The target is the XisI-like fdxN element excision controlling factor protein from Cyanophyceae.

Target sequence: METLTYKQLIQDIIQNYADKHPQNQPIETQIVFDPQNHHYLLLYVGWEGEKQIYGCPIHVDIKDNKFWIQRDFTEEGIASQLLEAGVSKENIVLGFRSPFNRQFTDFAAS

Starting binder sequence: SDEEIIEAHPEYAPLRRRIRRMIKKMLKKDPGISLEKVLKIIMFLYQDLPEEDRQMIKRIIGVEYRKSLRRMQ

Computed backbone of the complex, before any changes:
């Protein structure tokens, strides 16, 4: 139950973000959901003139029944949204922090 | 310019708004806070990111700090 709910929760968060922040052509928003291996990403891919655009504002994994926030450039914060949805601090890991620095957060170290 | 560089990377736009809010809050509590101190505080949150991200975030902080100071004038 918890893991199924987690998959749906992160997919909803990412889809809602994509809906609220559309990009103009020729920049494409790519949603990449791999529920089998538990990777959930949003990418911007394309061109602005002669400059390639390749960016990833959101990357979350689910590992050992915890959310691993690998990348979070959202305004609201992914961790905050998970907390508001009822996910406990012990099930959130700030994956973008080093293993050493995770020890000094309110979230799980692993 | 830093502004032009930031705008060429749309994946940072929502983070830029988050940083803007942090800086406004810091200036409200301490109107004399220096850019150096603001950089230290905010970069502590992002210090483990790749170099490319850290450089972009520093640009954002500089731009947003200067904009916030002009509004206080």
């Amino acid at each position: 139950m918890e893991t199924l709910t987690y998959k749906q929760l992160i997919q909803d968060i990412i889809q809602n973000y994509a809906d609220k922040h559309p990009q103009n052509q020729p920049i494409e928003t790519q949603i990449v959901f791999d529920p089998q291996n538990h990777h959930y990403l949003l990418l911007y891919v394309g061109w602005e003139g002669e400059k390639q655009i390749y960016g990833c504002p959101i990357h979350v994994d689910i590992k050992d029944n915890k959310f691993w926030i690998q990348r979070d450039f959202t305004e609201e914060g992914i961790a905050s949204q998970l907390l508001e949805a009822g996910v406990s601090k012990e099930n959130i890991v700030l994956g973008f922090r080093s293993p050493f620095n995770r020890q000094f957060t309110d979230f799980a170290a692993s | 310019s830093d502004e032009e560089i930031i705008e060429a990377h749309p994946e940072y736009a929502p983070l830029r708004r988050r940083i803007r809010r942090m800086i406004k809050k810091m200036l409200k509590k301490d109107p004399g806070i220096s850019l150096e101190k603001v950089l230290k505080i905010i970069m502590f949150l992002y210090q483990d990111l790749p170099e490319e991200d850290r450089q972009m975030i520093k640009r954002i902080i500089g731009v947003e700090y200067r904009k916030s100071l002009r509004r206080m004038q």

All structures and binding effects described here are computed predictions, not experimental measurements.

The A8L+L45E mutant boosts predicted affinity for the target. In the binder's first helix, A8 only grazes target E48 and I53, whereas leucine rests against E48 and K51. Binder P10 also gains contact with target Y44. Position 45, in the third helix, stays at the fringe of target F96 and R97. Added packing may explain the gain, but neither change is tested alone. This mutant becomes the parent sequence.

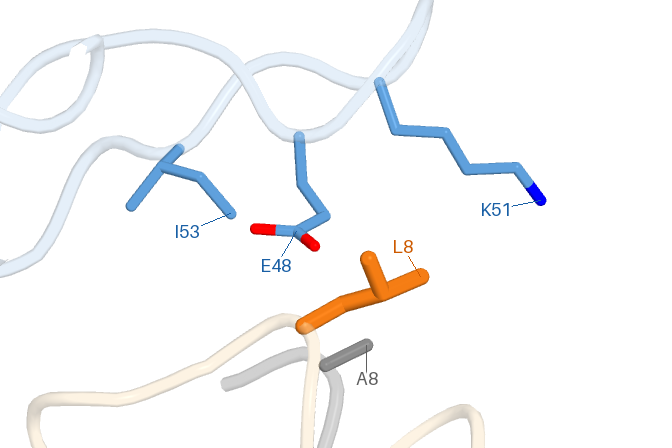
A8L beside target E48, K51 and I53, with the old side chain gray, the new one orange and target residues blue. Here and below, any dashes link polar atoms that lie close in one sampled model; the text follows the consensus of the predictions, so the two can differ.

F44Y+D48Y pushes predicted binding sharply downward. In the parent sequence, loop residue D48 forms a salt bridge with target R97 and hydrogen bonds to N101 and the S98 backbone, while binder F44, in the third helix, lies at the edge of R97. The mutant cannot be placed reliably on the target, so its contacts are unknown. Losing the aspartate's polar network is a plausible cause.

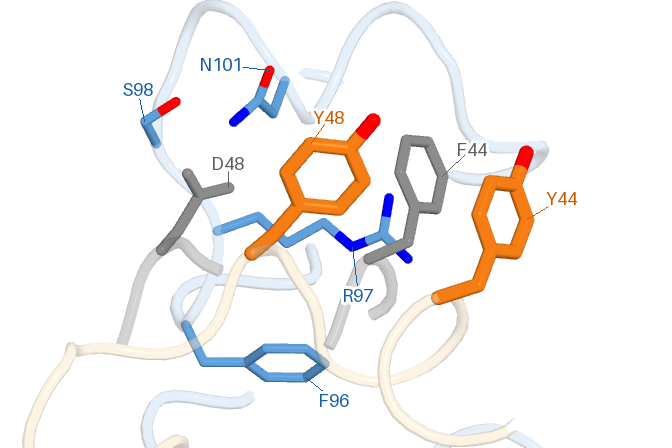
D48Y and F44Y with target F96, R97, S98 and N101.

For binding to the target, E45K+D53E is predicted to be strongly detrimental. In the binder's fourth helix, position 53 keeps its salt bridge to target R71 but stops packing against F73. Binder position 45 still only brushes target F96 and R97. A lysine near R97 may be repelled, or the longer acid may fit poorly, but the effects cannot be separated.

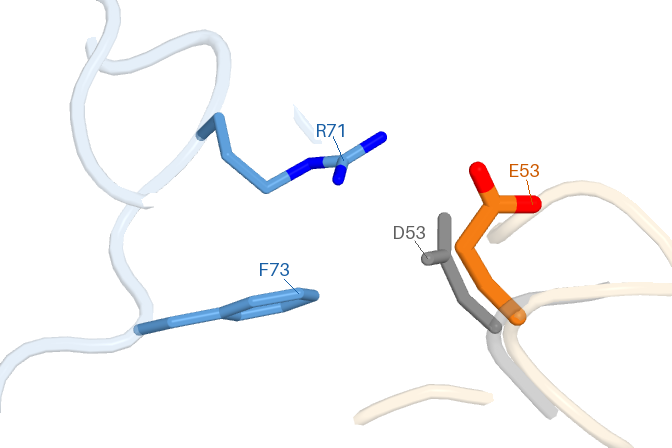
D53E with target R71 and F73.

The P14G mutation greatly boosts modelled affinity. In the binder's second helix, proline lies against target Y17, T74 and E75, which glycine hardly reaches. Binder E11 trades target Y44 for C56, and binder D53 comes away from target F73. Removing the ring may let the helix settle better against the target loop around T74. P14G joins A8L+L45E in the parent sequence.

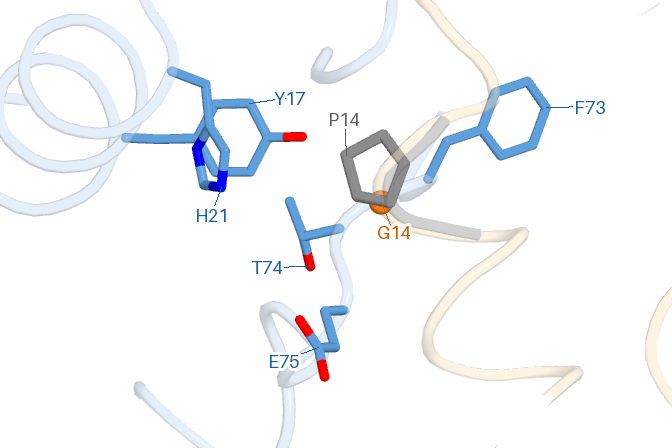
P14G among target Y17, H21, F73, T74 and E75.

Y12L leaves predicted binding basically where it is. Both side chains pack from the second helix against target F73, suggesting that this contact does not need an aromatic partner. The parent sequence keeps tyrosine.

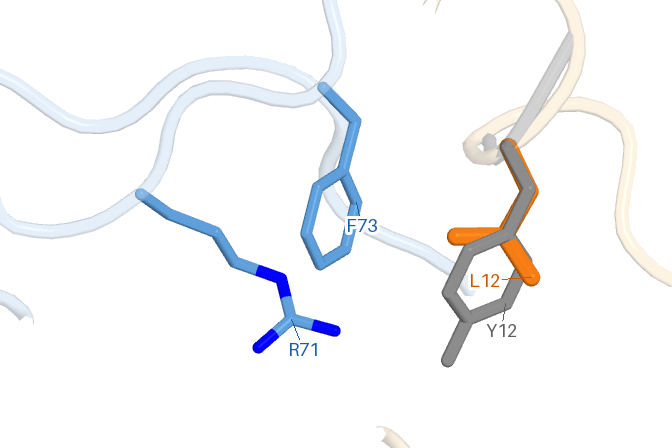
Y12L with target R71 and F73.

For computed binding, E11L is detrimental. Leucine keeps this second-helix position against target G55, C56 and P57 and adds F73. However, binder L8 leaves target K51, and binder R17 and R18 lose their hydrogen bonds to target H21 and the E75 backbone, respectively. The extra nonpolar contact seems not to repay these losses.

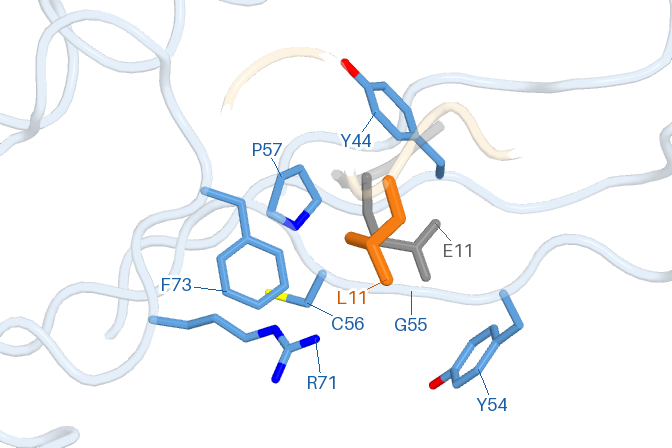
E11L with target G55, C56, P57 and F73.

The L8D mutation is predicted to spare affinity. Leucine's packing on target E48, K51 and I53 gives way to contact and a salt bridge with K51, with the like charge of E48 close by. The gains and costs may roughly cancel, and the change is not kept.

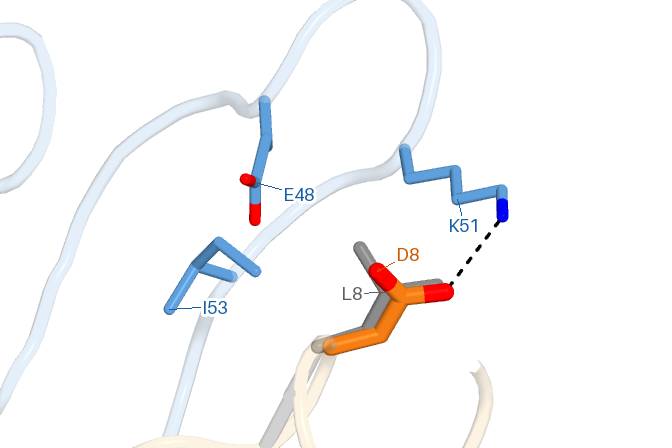
L8D near target E48, K51 and I53.

L15I+D48W drives modelled binding far downward. In the second helix, isoleucine preserves leucine's packing and backbone hydrogen bond with target F73. Tryptophan lies against target R97 and N101 but lacks the aspartate's salt bridge and hydrogen bonds. Binder R18 also loses its salt bridge to target D72 and its bonds to the T74 and E75 backbone. Suspicion again falls on replacing D48, although L15I may contribute.

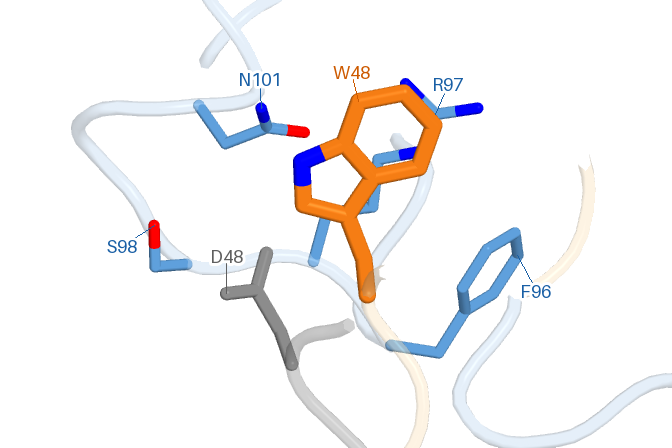
D48W with target F96, R97, S98 and N101.

For predicted binding, L8K is neutral. Lysine only skims target E48, K51 and I53, where leucine packs, and binder E11 loses contact with target C56. Close packing at position 8 therefore looks dispensable in this parent sequence, which retains leucine.

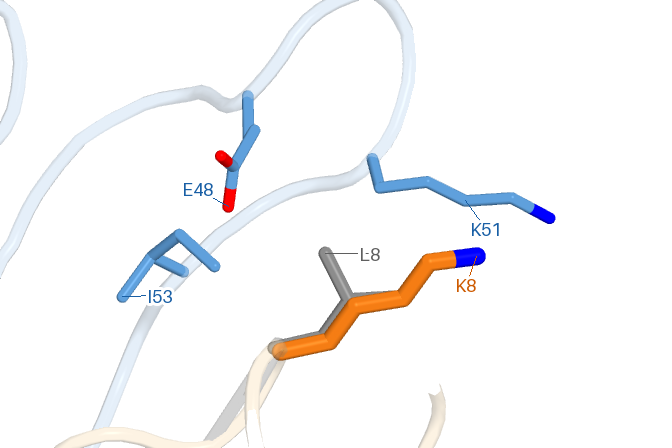
L8K beside target E48, K51 and I53.

The F44M mutation spares computed affinity and is not carried forward. Either residue hydrogen bonds to target R97 through its own backbone, which probably explains why the side chain matters little.

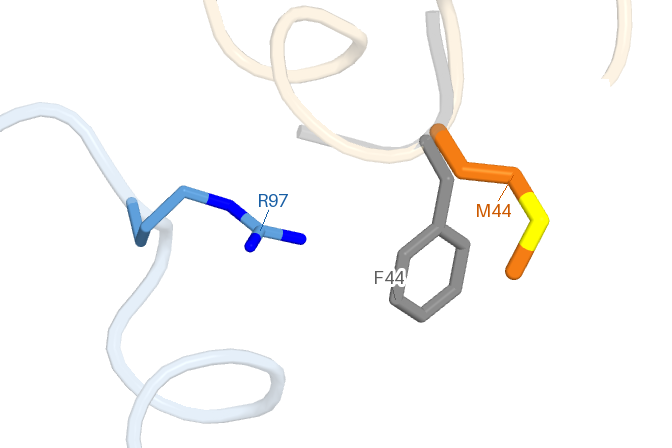
F44M with target R97.

Basically, R17Y moves predicted binding neither way. Tyrosine still packs from the second helix on target E75, but gives up arginine's salt bridge to it and hydrogen bond to target H21. Binder R21 loses hold of E75 and binder R18 loses its bond to the E75 backbone, while the binder's G14 backbone gains a hydrogen bond to target Y17. That new bond may offset the losses. Arginine stays.

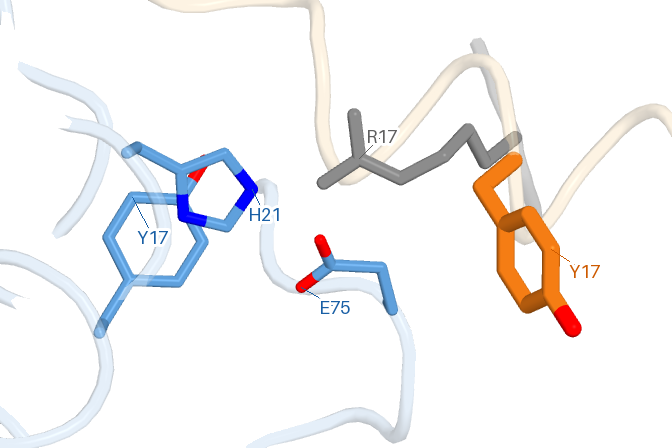
R17Y with target Y17, H21 and E75.

For binding to the target, L8V is modelled as neutral and is not adopted. The smaller valine reaches target E48 and K51 but no longer I53, another sign that this position is permissive.

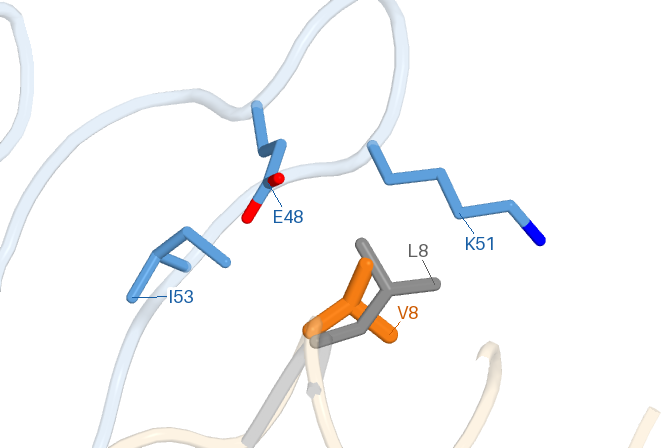
L8V near target E48, K51 and I53.

The E11L+F44D mutant compromises predicted affinity. Binder D44 retains the backbone hydrogen bond to target R97. L11 again adds target F73, while binder L8 loses target K51 and binder R18 loses its bond to the target E75 backbone. E11L alone produces a similar decline, so it is the likelier cause.

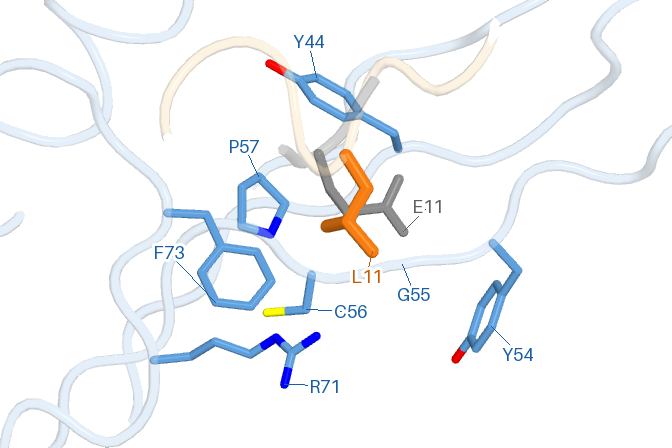
E11L among target Y44, G55, C56, P57 and F73.

Q47L makes essentially no difference to expected binding. This binder loop position has only glancing contact with target R97 and N101 as either residue, so there is probably little to gain or lose. Glutamine is retained.

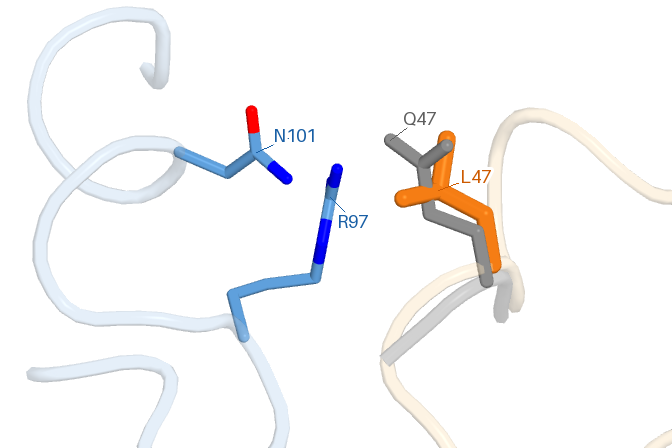
Q47L with target R97 and N101.

For modelled binding, L49K is severely detrimental. Like leucine, lysine packs from this binder loop against target F73, so the contacts alone do not explain the drop. One possibility is the cost of burying a charge beside an aromatic ring, in a space suited to leucine.

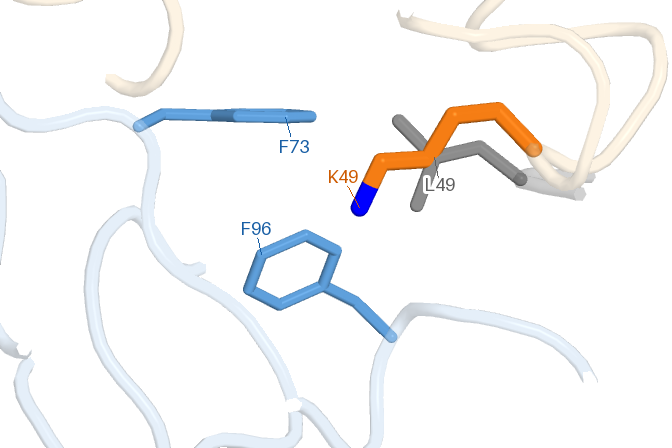
L49K with target F73 and F96.

The Y12F+E45Q mutant spares predicted affinity, and neither change is kept. Binder F12 packs on target F73 as tyrosine does, and Q45 remains peripheral to target F96 and R97. Neither the hydroxyl at 12 nor the negative charge at 45 appears necessary.

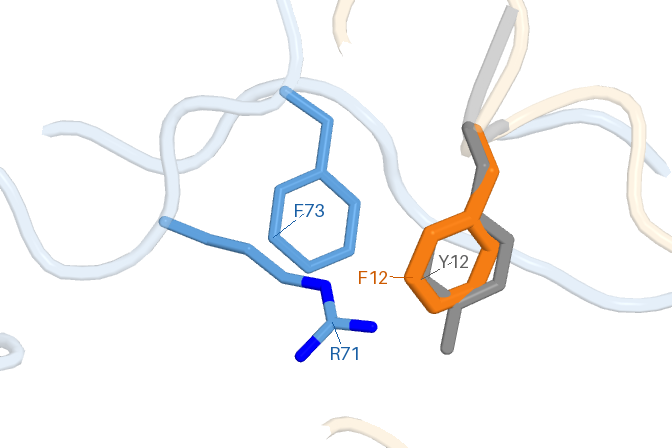
Y12F beside target R71 and F73.

L49F pushes computed binding downward. Phenylalanine keeps the contact with target F73 and also reaches F96, so lost packing is not the explanation. Together with the larger penalty for lysine, this suggests that the site selects for leucine's size and shape as well as its nonpolar character.

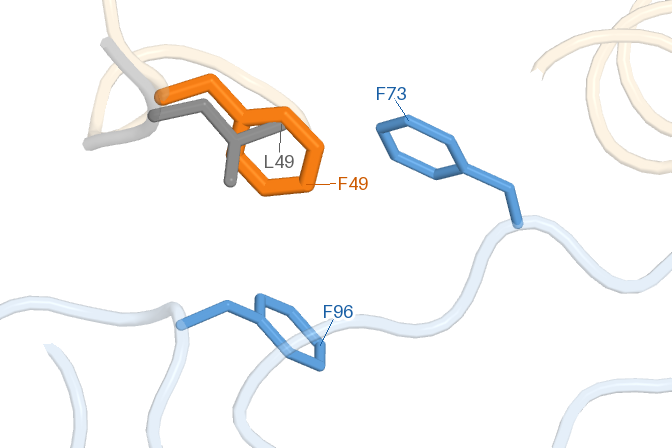
L49F near target F73 and F96.

For binding to the target, E11L+F44L is predicted to be detrimental. Binder L44 keeps the backbone bond to target R97, and L11 adds target F73. Binder L8 comes off target E48 and K51, and binder R18 again loses its bond to the target E75 backbone. The decline follows E11L whichever residue accompanies it at 44.

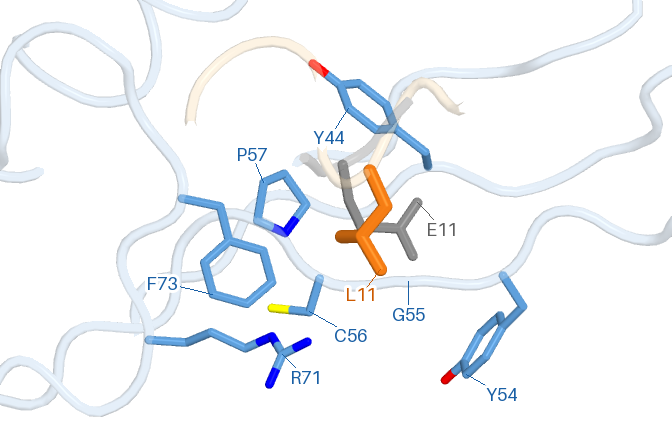
E11L beside target Y54, G55, C56, P57 and F73.

The R21S mutation is expected to spare affinity. In the second helix, arginine packs against target E75 and forms a salt bridge with it, whereas serine makes no lasting contact. Binder R17 and R18 also engage E75, which may make R21 redundant. The parent sequence is unchanged.

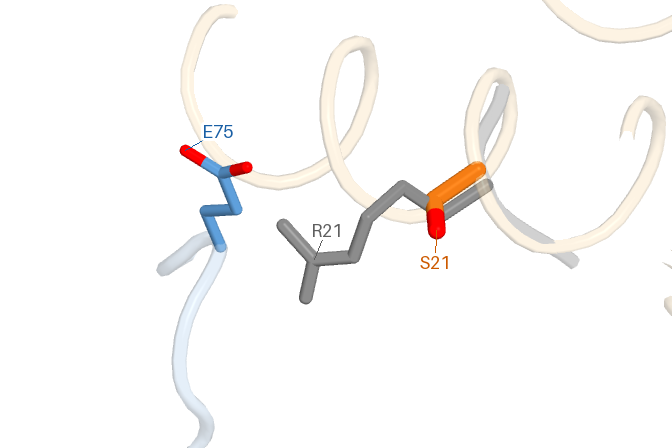
R21S with target E75.

The best design overall is A8L+P14G+L45E, with a confidently modelled interface and far better predicted binding than the starting binder.

Final sequence: SDEEIIELHPEYAGLRRRIRRMIKKMLKKDPGISLEKVLKIIMFEYQDLPEEDRQMIKRIIGVEYRKSLRRMQ

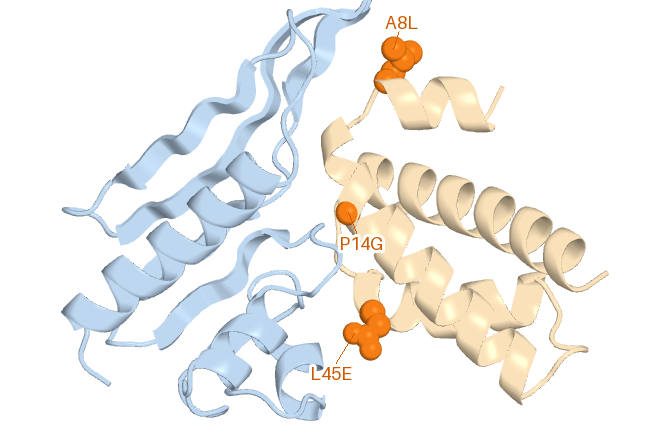
The final complex, with the target pale blue, the binder pale orange and the side chains that differ from the start as orange spheres.

The predictions favor a binder that surrounds target F73 with nonpolar side chains and secures the neighboring surface through polar contacts. Binder positions 12, 15 and 49 supply that packing, and L15 adds a backbone hydrogen bond. Position 12 accepts tyrosine, phenylalanine or leucine, while 49 prefers leucine to either lysine or phenylalanine. Glycine is strongly favored over proline at 14, facing target Y17, T74 and E75.

On the polar side, the models favor glutamate over leucine at binder position 11, against target G55 to P57. They also support keeping binder D48 for target R97, S98 and N101, and binder D53 for target R71, although that evidence comes from paired changes. Binder R18 engages target D72, T74 and E75 but is never varied itself. Binder positions 8, 17, 21, 44 and 47 tolerate the single changes tried. The combinations to avoid, on these predictions, are those that put a bulky aromatic at 48 or pair lysine at 45 with glutamate at 53.